# Substitutions in a minibinder against a bacterial aspartate kinase

The target is a bacterial aspartate kinase, the enzyme that phosphorylates aspartate, and the sequence used here may be just one domain of it.

Target sequence: MNKIFEDIELRTDLVKVTMKSVPDKPGTASLIFSSLGEAGFNVETIAQTSTTREHCDIAFTVKADEIEKVLAHLKEKLTAIKAADILVDRNVAMISIFGKELAHTPGIAGKVFSILAKRGINIEMISASLTVLSCLVPKDRAEDAVRAIKTEIESI

The binder is a minibinder of 87 residues.

Starting sequence: SSFSPETKVLFLKAMANMFVQKYKPGVKDFSVEATQERSGGRVRGVIVIEIGDRTLTMSIELSDDFEKMARELNEEIKKFFEELDSN

Predicted structure:
């Protein structure tokens, strides 16, 4: 591992939850995630996509062993949100790449996505902080994705 | 194989979040939004960054060259913060 890519972590104990067609107004996502956090659920990643002028989809990941409690919480405590549907996708894995120098080599971070594209590995969610780059991929492609990234890192 | 324009926009949004934190370490009061815009057969990512009362809007042509997109994004954000520091 070089000084840019310090570690790669694979999480396969997650599921993706999508709340379909919730009101697209300020604070909706914050309300959902504050409520989940206060109930003790650990939400790992968040994405929001507008679907109409007044509605959006909100997706997030939670631990797979918490999904039934999470769904019950959403139905009981967040009824005012009135999502049209709540979808659960269990075929997801999160790849997280750690490096204190990631942000100082912008092209190298981009190379991770070029590798995944070349292998035809779909990406459903992307998040990044100063030192962590994370993406959600199909679980059945996750080990191939990690191997491809590791191989390319060693050649840098 | 190529990613959809939607995935490329997600990539730009994530990278912008990383680069803002590079140029303003510890910043908490900012937002990044990214959308796609089609014009003349080309698809562009429109990135809007809001920090305090300042706004940066930029446009990057979407392509399969993720390294180039990331470098262009970084250079625009770098320039934005250099201008803020000079005021």
């Amino acid at each position: 591992m070089n000084k840019i890519f310090e570690d790669i972590e694979l999480r396969t104990d997650l599921v993706k939850v999508t709340m379909k067609s919730v009101p697209d107004k300020p604070g909706t996502a914050s309300l959902i995630f504050s409520s989940l956090g206060e109930a003790g659920f650990n939400v790992e990643t968040i994405a929001q996509t507008s679907t109409t002028r007044e509605h959006c989809d909100i997706a997030f990941t939670v631990k797979a062993d918490e999904i039934e409690k999470v769904l019950a919480h959403l139905k009981e405590k967040l009824t005012a949100i009135k999502a049209a549907d709540i979808l659960v996708d269990r075929n997801v894995a999160m790849i997280s790449i750690f490096g204190k120098e990631l942000a100082h080599t912008p092209g190298i971070a981009g190379k991770v996505f070029s590798i995944l594209a070349k292998r035809g590995i779909n990406i459903e969610m992307i998040s990044a902080s100063l030192t962590v780059l994370s993406c959600l991929v199909p679980k059945d492609r996750a080990e191939d994705a990690v191997r491809a990234i590791k191989t390319e890192i060693e050649s840098i | 194989s190529s990613f959809s324009p939607e995935t490329k926009v997600l990539f730009l949004k994530a990278m912008a979040n990383m680069f803002v934190q590079k140029y303003k370490p510890g910043v908490k009061d900012f937002s990044v939004e990214a959308t796609q815009e089609r014009s003349g057969g080309r698809v562009r990512g429109v990135i809007v960054i809001e920090i305090g009362d300042r706004t940066l809007t930029m446009s990057i042509e979407l392509s399969d060259d993720f390294e180039k997109m990331a470098r262009e994004l970084n250079e625009e954000i770098k320039k934005f913060f250099e201008e803020l520091d000079s005021n």

The site combines a helical stretch of the target, from L102 to A117, with a neighboring strand and its loops, from I123 to L130. Much of it is nonpolar, and small residues such as G107, G110 and A128 let a partner come close to the backbone. The binder's first helix lies along the strand and reaches across to the helical stretch. Its second helix covers target P106, G107, G110, K111 and F113, while binder F3, in a loop, rests against target F113, L116, A117 and I123.

All structures and binding effects described here are computed predictions, not measurements. Each candidate makes one substitution in the best design so far and is compared with that design.

1. N74Y replaces an asparagine in the binder's second helix that rests against target P106. The prediction for N74Y is that binding is sharply down. The tyrosine still meets P106, but binder L10 loses contact with target I126, and binder K22 loses its hydrogen bond to the backbone of target A103. Both losses fall on the first helix, which suggests that the bulky ring shifts how the whole binder sits.

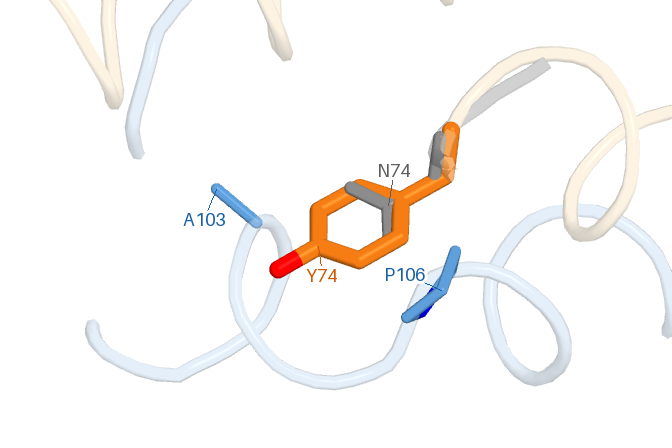
N74Y is shown near target A103 and P106, with the old side chain in gray, the new one in orange and target residues in blue. Each close-up shows one of several predicted models, with close polar atoms joined by dashes; the description keeps to bonds found in a majority of the models.

2. M18S puts a small polar residue in the first helix, where methionine lies among target L102, A103, A128, S129 and L130. The M18S variant's predicted binding falls far short of the best design so far. The modelled arrangement is too uncertain to assign contacts to the serine. Methionine bridges the helical and strand sides of the site, and serine is probably too short and polar to do the same.

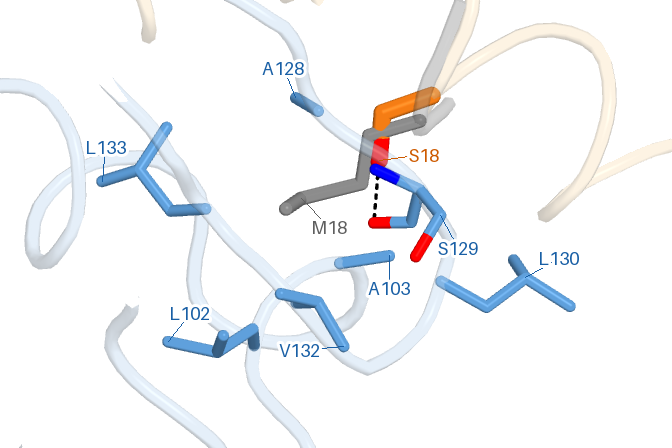
M18S is shown with nearby target residues, including L102, A103, A128, S129 and L130.

3. M18F exchanges the same methionine, between target L102 and A103 on one side and A128 to L130 on the other, for an aromatic residue. The modelled interaction loses a great deal of strength against the best design so far. No reliable placement emerges for this variant. Nonpolar character alone seems insufficient here, perhaps because a broad, rigid ring cannot follow the path of a flexible chain.

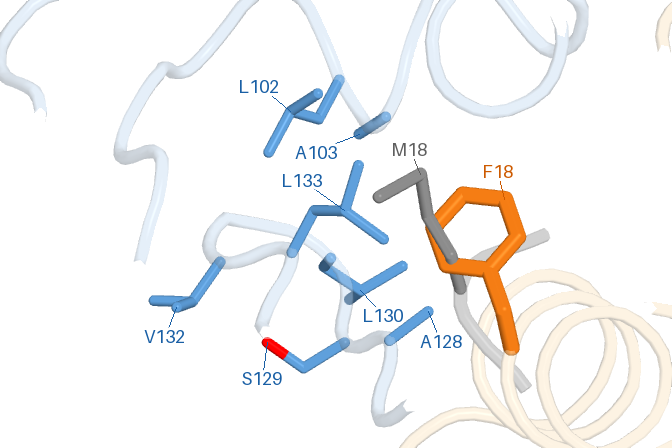
M18F is shown among target residues that include L102, A103 and A128 to L130.

4. A70Y enlarges a second-helix alanine that touches target P106. Introducing A70Y is predicted to lower binding. The tyrosine reaches target P106, G107 and A109, and binder E67 picks up target G110. On the first helix, however, N17 loses its hydrogen bond to the backbone of target A128, M18 parts from target L102, and F19 parts from target P106. The ring may act as a wedge, making local contacts at the expense of those farther away.

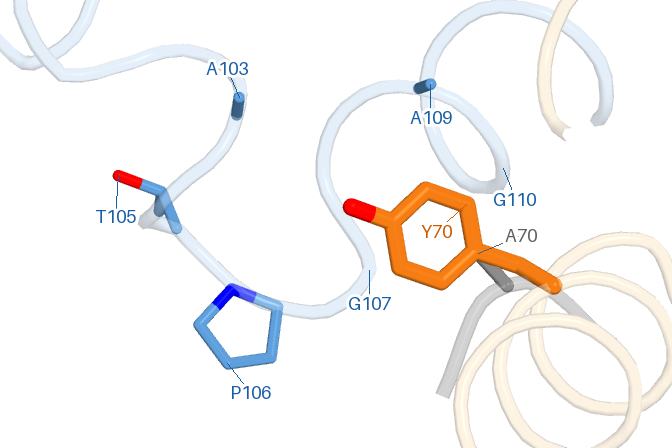
A70Y is shown with target residues including P106, G107, A109 and G110.

5. L10Y changes a first-helix leucine that leans on I126 in the target's strand. The computed call for L10Y is that binding is down. The tyrosine leaves I126 to touch target A47 and form a hydrogen bond with target T49. Binder F3 trades target L116 for I121, and binder Q21 loses its hydrogen bond to the backbone of target L130. The new interactions apparently do not repay the loss of those along the strand.

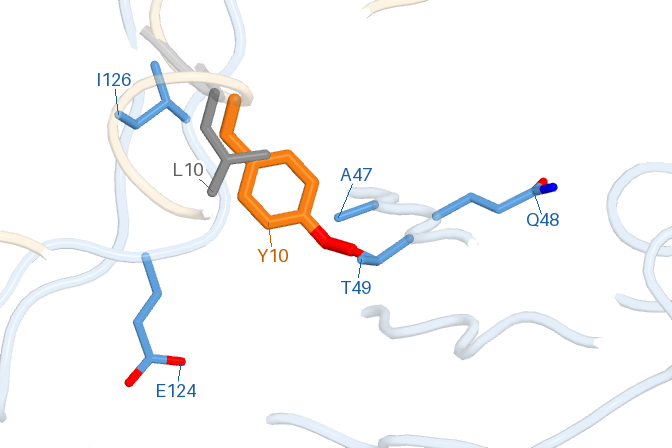
L10Y is shown with target A47, Q48, T49, E124 and I126.

6. T7Y replaces a first-helix threonine that only grazes target I123 and I126. In the prediction, the T7Y variant underperforms the best design so far by a wide margin. The tyrosine settles against I123, while binder M18 loses target L130. A large ring near the start of the helix may tilt it, although these modest contact changes do not explain the size of the drop.

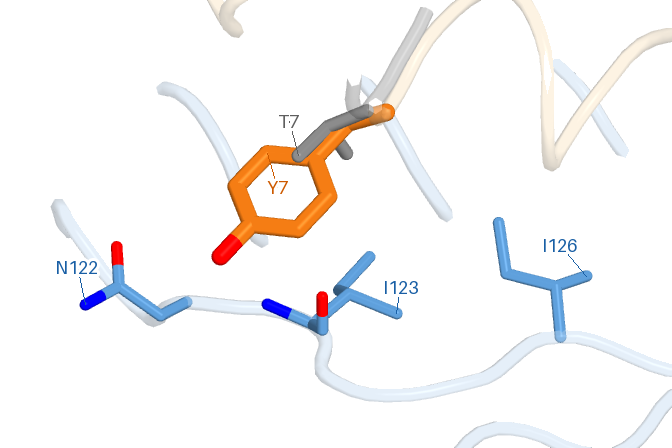
T7Y is shown beside target N122, I123 and I126.

7. L10I swaps the binder leucine that contacts target I126 for its isomer. The L10I variant's computed interaction loses strength against the best design so far. Isoleucine keeps the I126 contact, but binder M18 again separates from target L130. Isoleucine branches right next to the backbone, which generally suits a helix less well and may restrict how this side chain meets the strand.

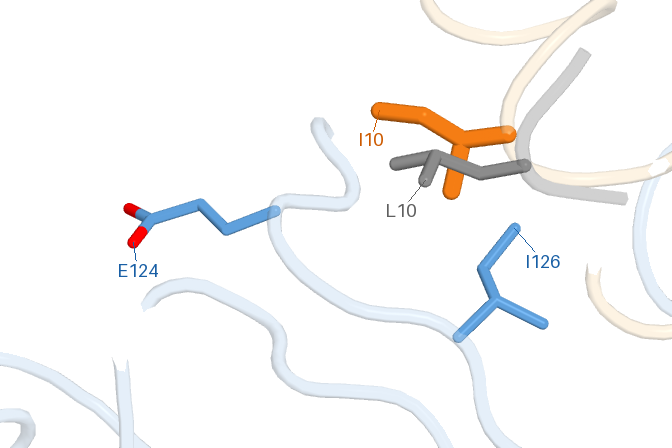
L10I is shown next to target E124 and I126.

8. M18N places an amide where the binder's methionine spans target L102, A103 and A128 to L130. Introducing M18N is expected to lower binding greatly. As with serine and phenylalanine, the structure is too uncertain for contacts to be read. Together, these results suggest that the position needs length, flexibility and nonpolar character at once.

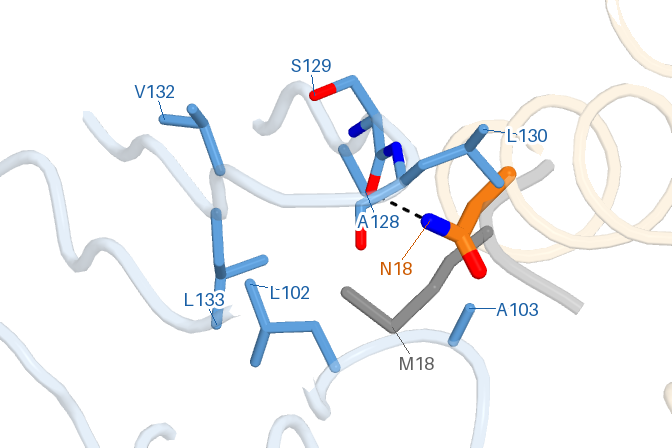
M18N is shown with surrounding target residues, among them L102, A103, A128 and L130.

9. F66Q replaces a second-helix phenylalanine that lies over target G110 and F113. For F66Q, predicted binding is down. Glutamine keeps both contacts and adds a hydrogen bond to target S114. Binder T7, F11 and E67 gain contacts with target F113, A109 and G110 respectively, while binder A70 loses target P106. An aromatic face probably covers the glycine and its neighboring phenylalanine better than an amide, which must also shed water to sit there.

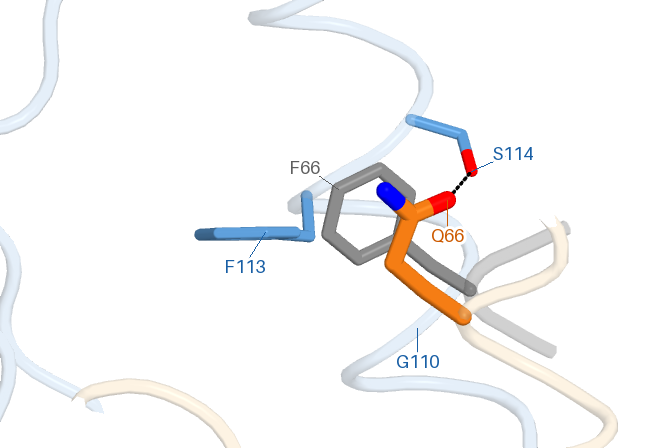
F66Q is shown with target G110, F113 and S114.

10. S4E puts a negative charge in the loop before the first helix, at a serine with no lasting target contact. The S4E variant's predicted binding outperforms the best design so far. The glutamate has no steady partner on the target either, so contacts do not explain the gain. An acidic residue near the start of a helix can stabilize it, and longer-range electrostatics could also contribute. S4E is carried forward.

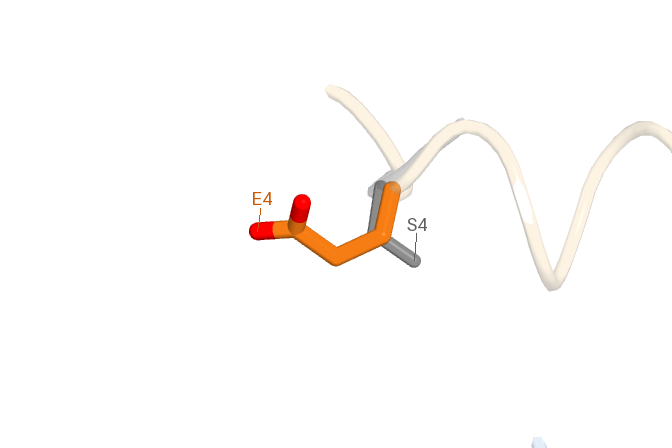
S4E is shown with no target residue close enough to be drawn.

11. E67K, made on the S4E design, reverses the charge of a second-helix glutamate that touches target G107 and K111. The resulting interaction is modelled as weaker than that of the best design so far. Lysine keeps both contacts and adds target G110, while binder F11 gains target A109 and binder M18 loses target L130. The likely cost is electrostatic, since a positive charge now sits beside the target's positive K111.

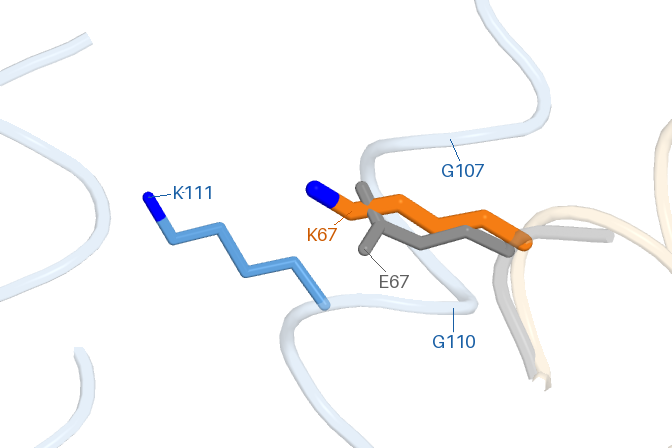
E67K is shown with target G107, G110 and K111.

12. L10M gives the first helix an unbranched side chain in place of the leucine that rests on target I126. Introducing L10M is predicted to raise binding. Methionine retains I126 and extends to target E124 and M125. Its flexible, nonpolar chain seems able to lie along the strand without disturbing other contacts, which neither tyrosine nor isoleucine manages. The best design so far becomes S4E/L10M.

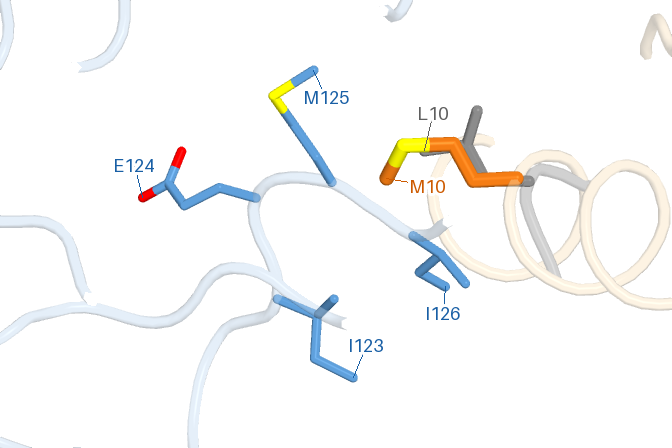
L10M is shown with target I123, E124, M125 and I126.

13. N74Y is now made on the S4E/L10M design, where the binder's asparagine still touches target P106. The computed call is that binding is down. Tyrosine keeps P106 and binder M15 gains target A109, but the hydrogen bond from binder K22 to the backbone of target A103 disappears again. The same loss in both backgrounds supports the idea that a ring here displaces the end of the first helix.

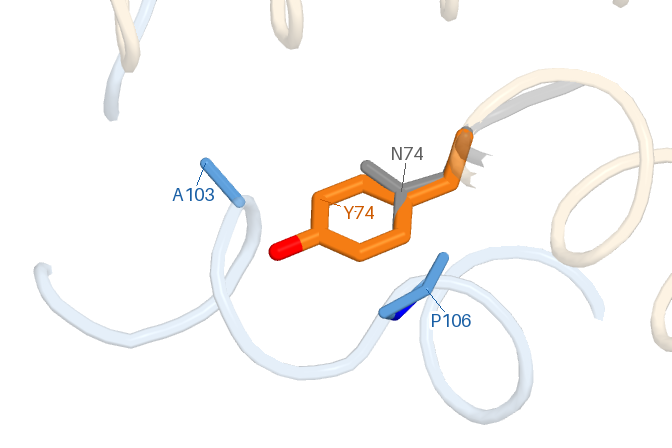
N74Y is shown alongside target A103 and P106.

14. M10K puts lysine in place of the binder methionine that runs along target E124, M125 and I126. The M10K variant's predicted binding underperforms the best design so far. Only the I126 contact remains, and no salt bridge to E124 appears. Lysine is also long and unbranched, so methionine's advantage probably depends on its nonpolar end as well as its shape.

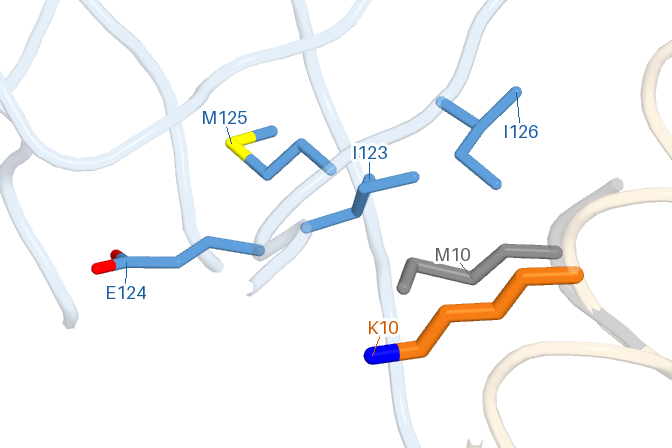
M10K is shown with target I123 through I126.

15. S59Y places an aromatic residue in the binder's third strand, at a serine with no persistent target contact. The modelled interaction keeps about the strength of the best design so far. The tyrosine does not engage the target either, which probably explains the lack of effect. The substitution is not kept.

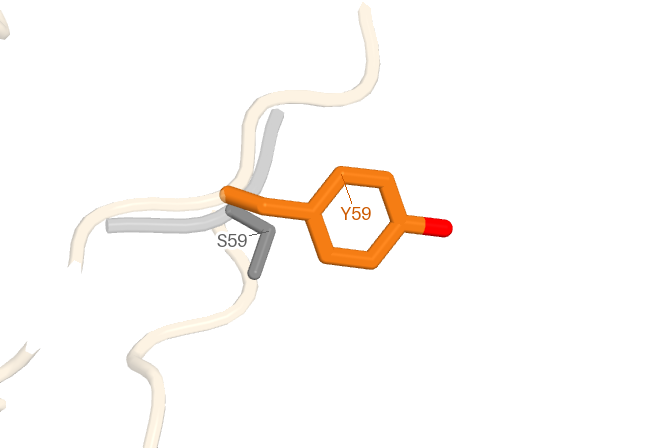
S59Y is shown with no target residue near enough to appear.

16. V48I slightly enlarges a valine in the binder's second strand that has no steady contact with the target. Introducing V48I is expected to leave binding essentially unchanged. Isoleucine likewise stays out of the interface, and so conservative a change presumably does little to the binding helices. Valine is retained.

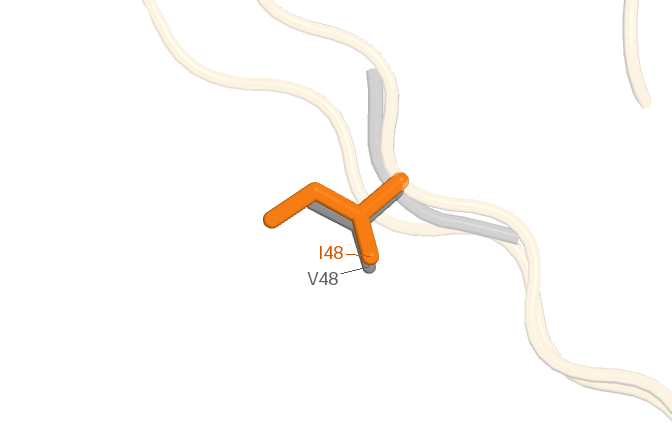
V48I is shown without target residues, as none lies close enough.

The best design overall is S4E/L10M, which is predicted to bind better than the starting design and has a confidently modelled interface.

Final sequence: SSFEPETKVMFLKAMANMFVQKYKPGVKDFSVEATQERSGGRVRGVIVIEIGDRTLTMSIELSDDFEKMARELNEEIKKFFEELDSN

Most starting contacts persist in this design. Besides the wider reach of M10, binder E6 now forms a hydrogen bond with target T49, while binder F3 no longer touches target F113 and binder R71 no longer touches target G107. These further shifts cannot be assigned to either substitution.

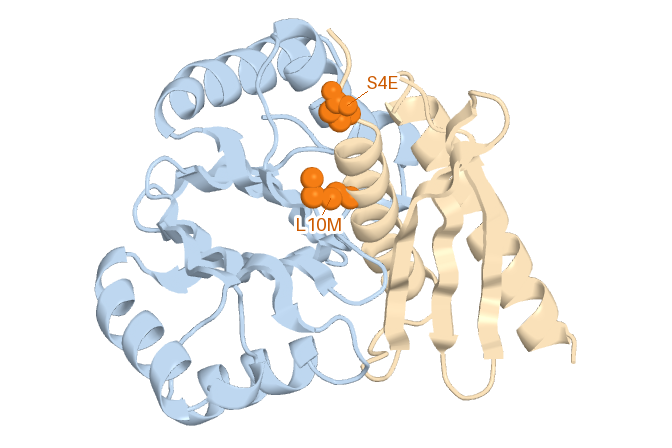
The final complex is shown with the target in pale blue, the binder in pale orange and the side chains changed by S4E/L10M as orange spheres.

For this target, the predictions favor a helix that lays flexible, nonpolar side chains along the strand. Methionine is the best residue tried at binder position 10, where it covers target E124 to I126, and at position 18, where it joins the two sides of the site. Around M18, binder N17, Q21 and K22 form hydrogen bonds to the target backbone at A128, L130 and A103, while binder F3, F11, A14 and F19 add nonpolar packing, although none of these positions is tested by substitution. On the second helix, the predictions favor an aromatic ring at 66 over target G110 and F113, glutamate at 67 beside target K111, and compact residues at 70 and 74 against target P106. They also favor glutamate at binder position 4, despite its lack of steady contact.

The predictions argue against tyrosine at binder positions 7, 10, 70 and 74, isoleucine or lysine at 10, short polar or aromatic residues at 18, glutamine at 66 and a positive charge at 67. Several of these add contacts and still lower predicted binding, so a new contact is best judged together with its chemistry and with what it costs elsewhere in the interface.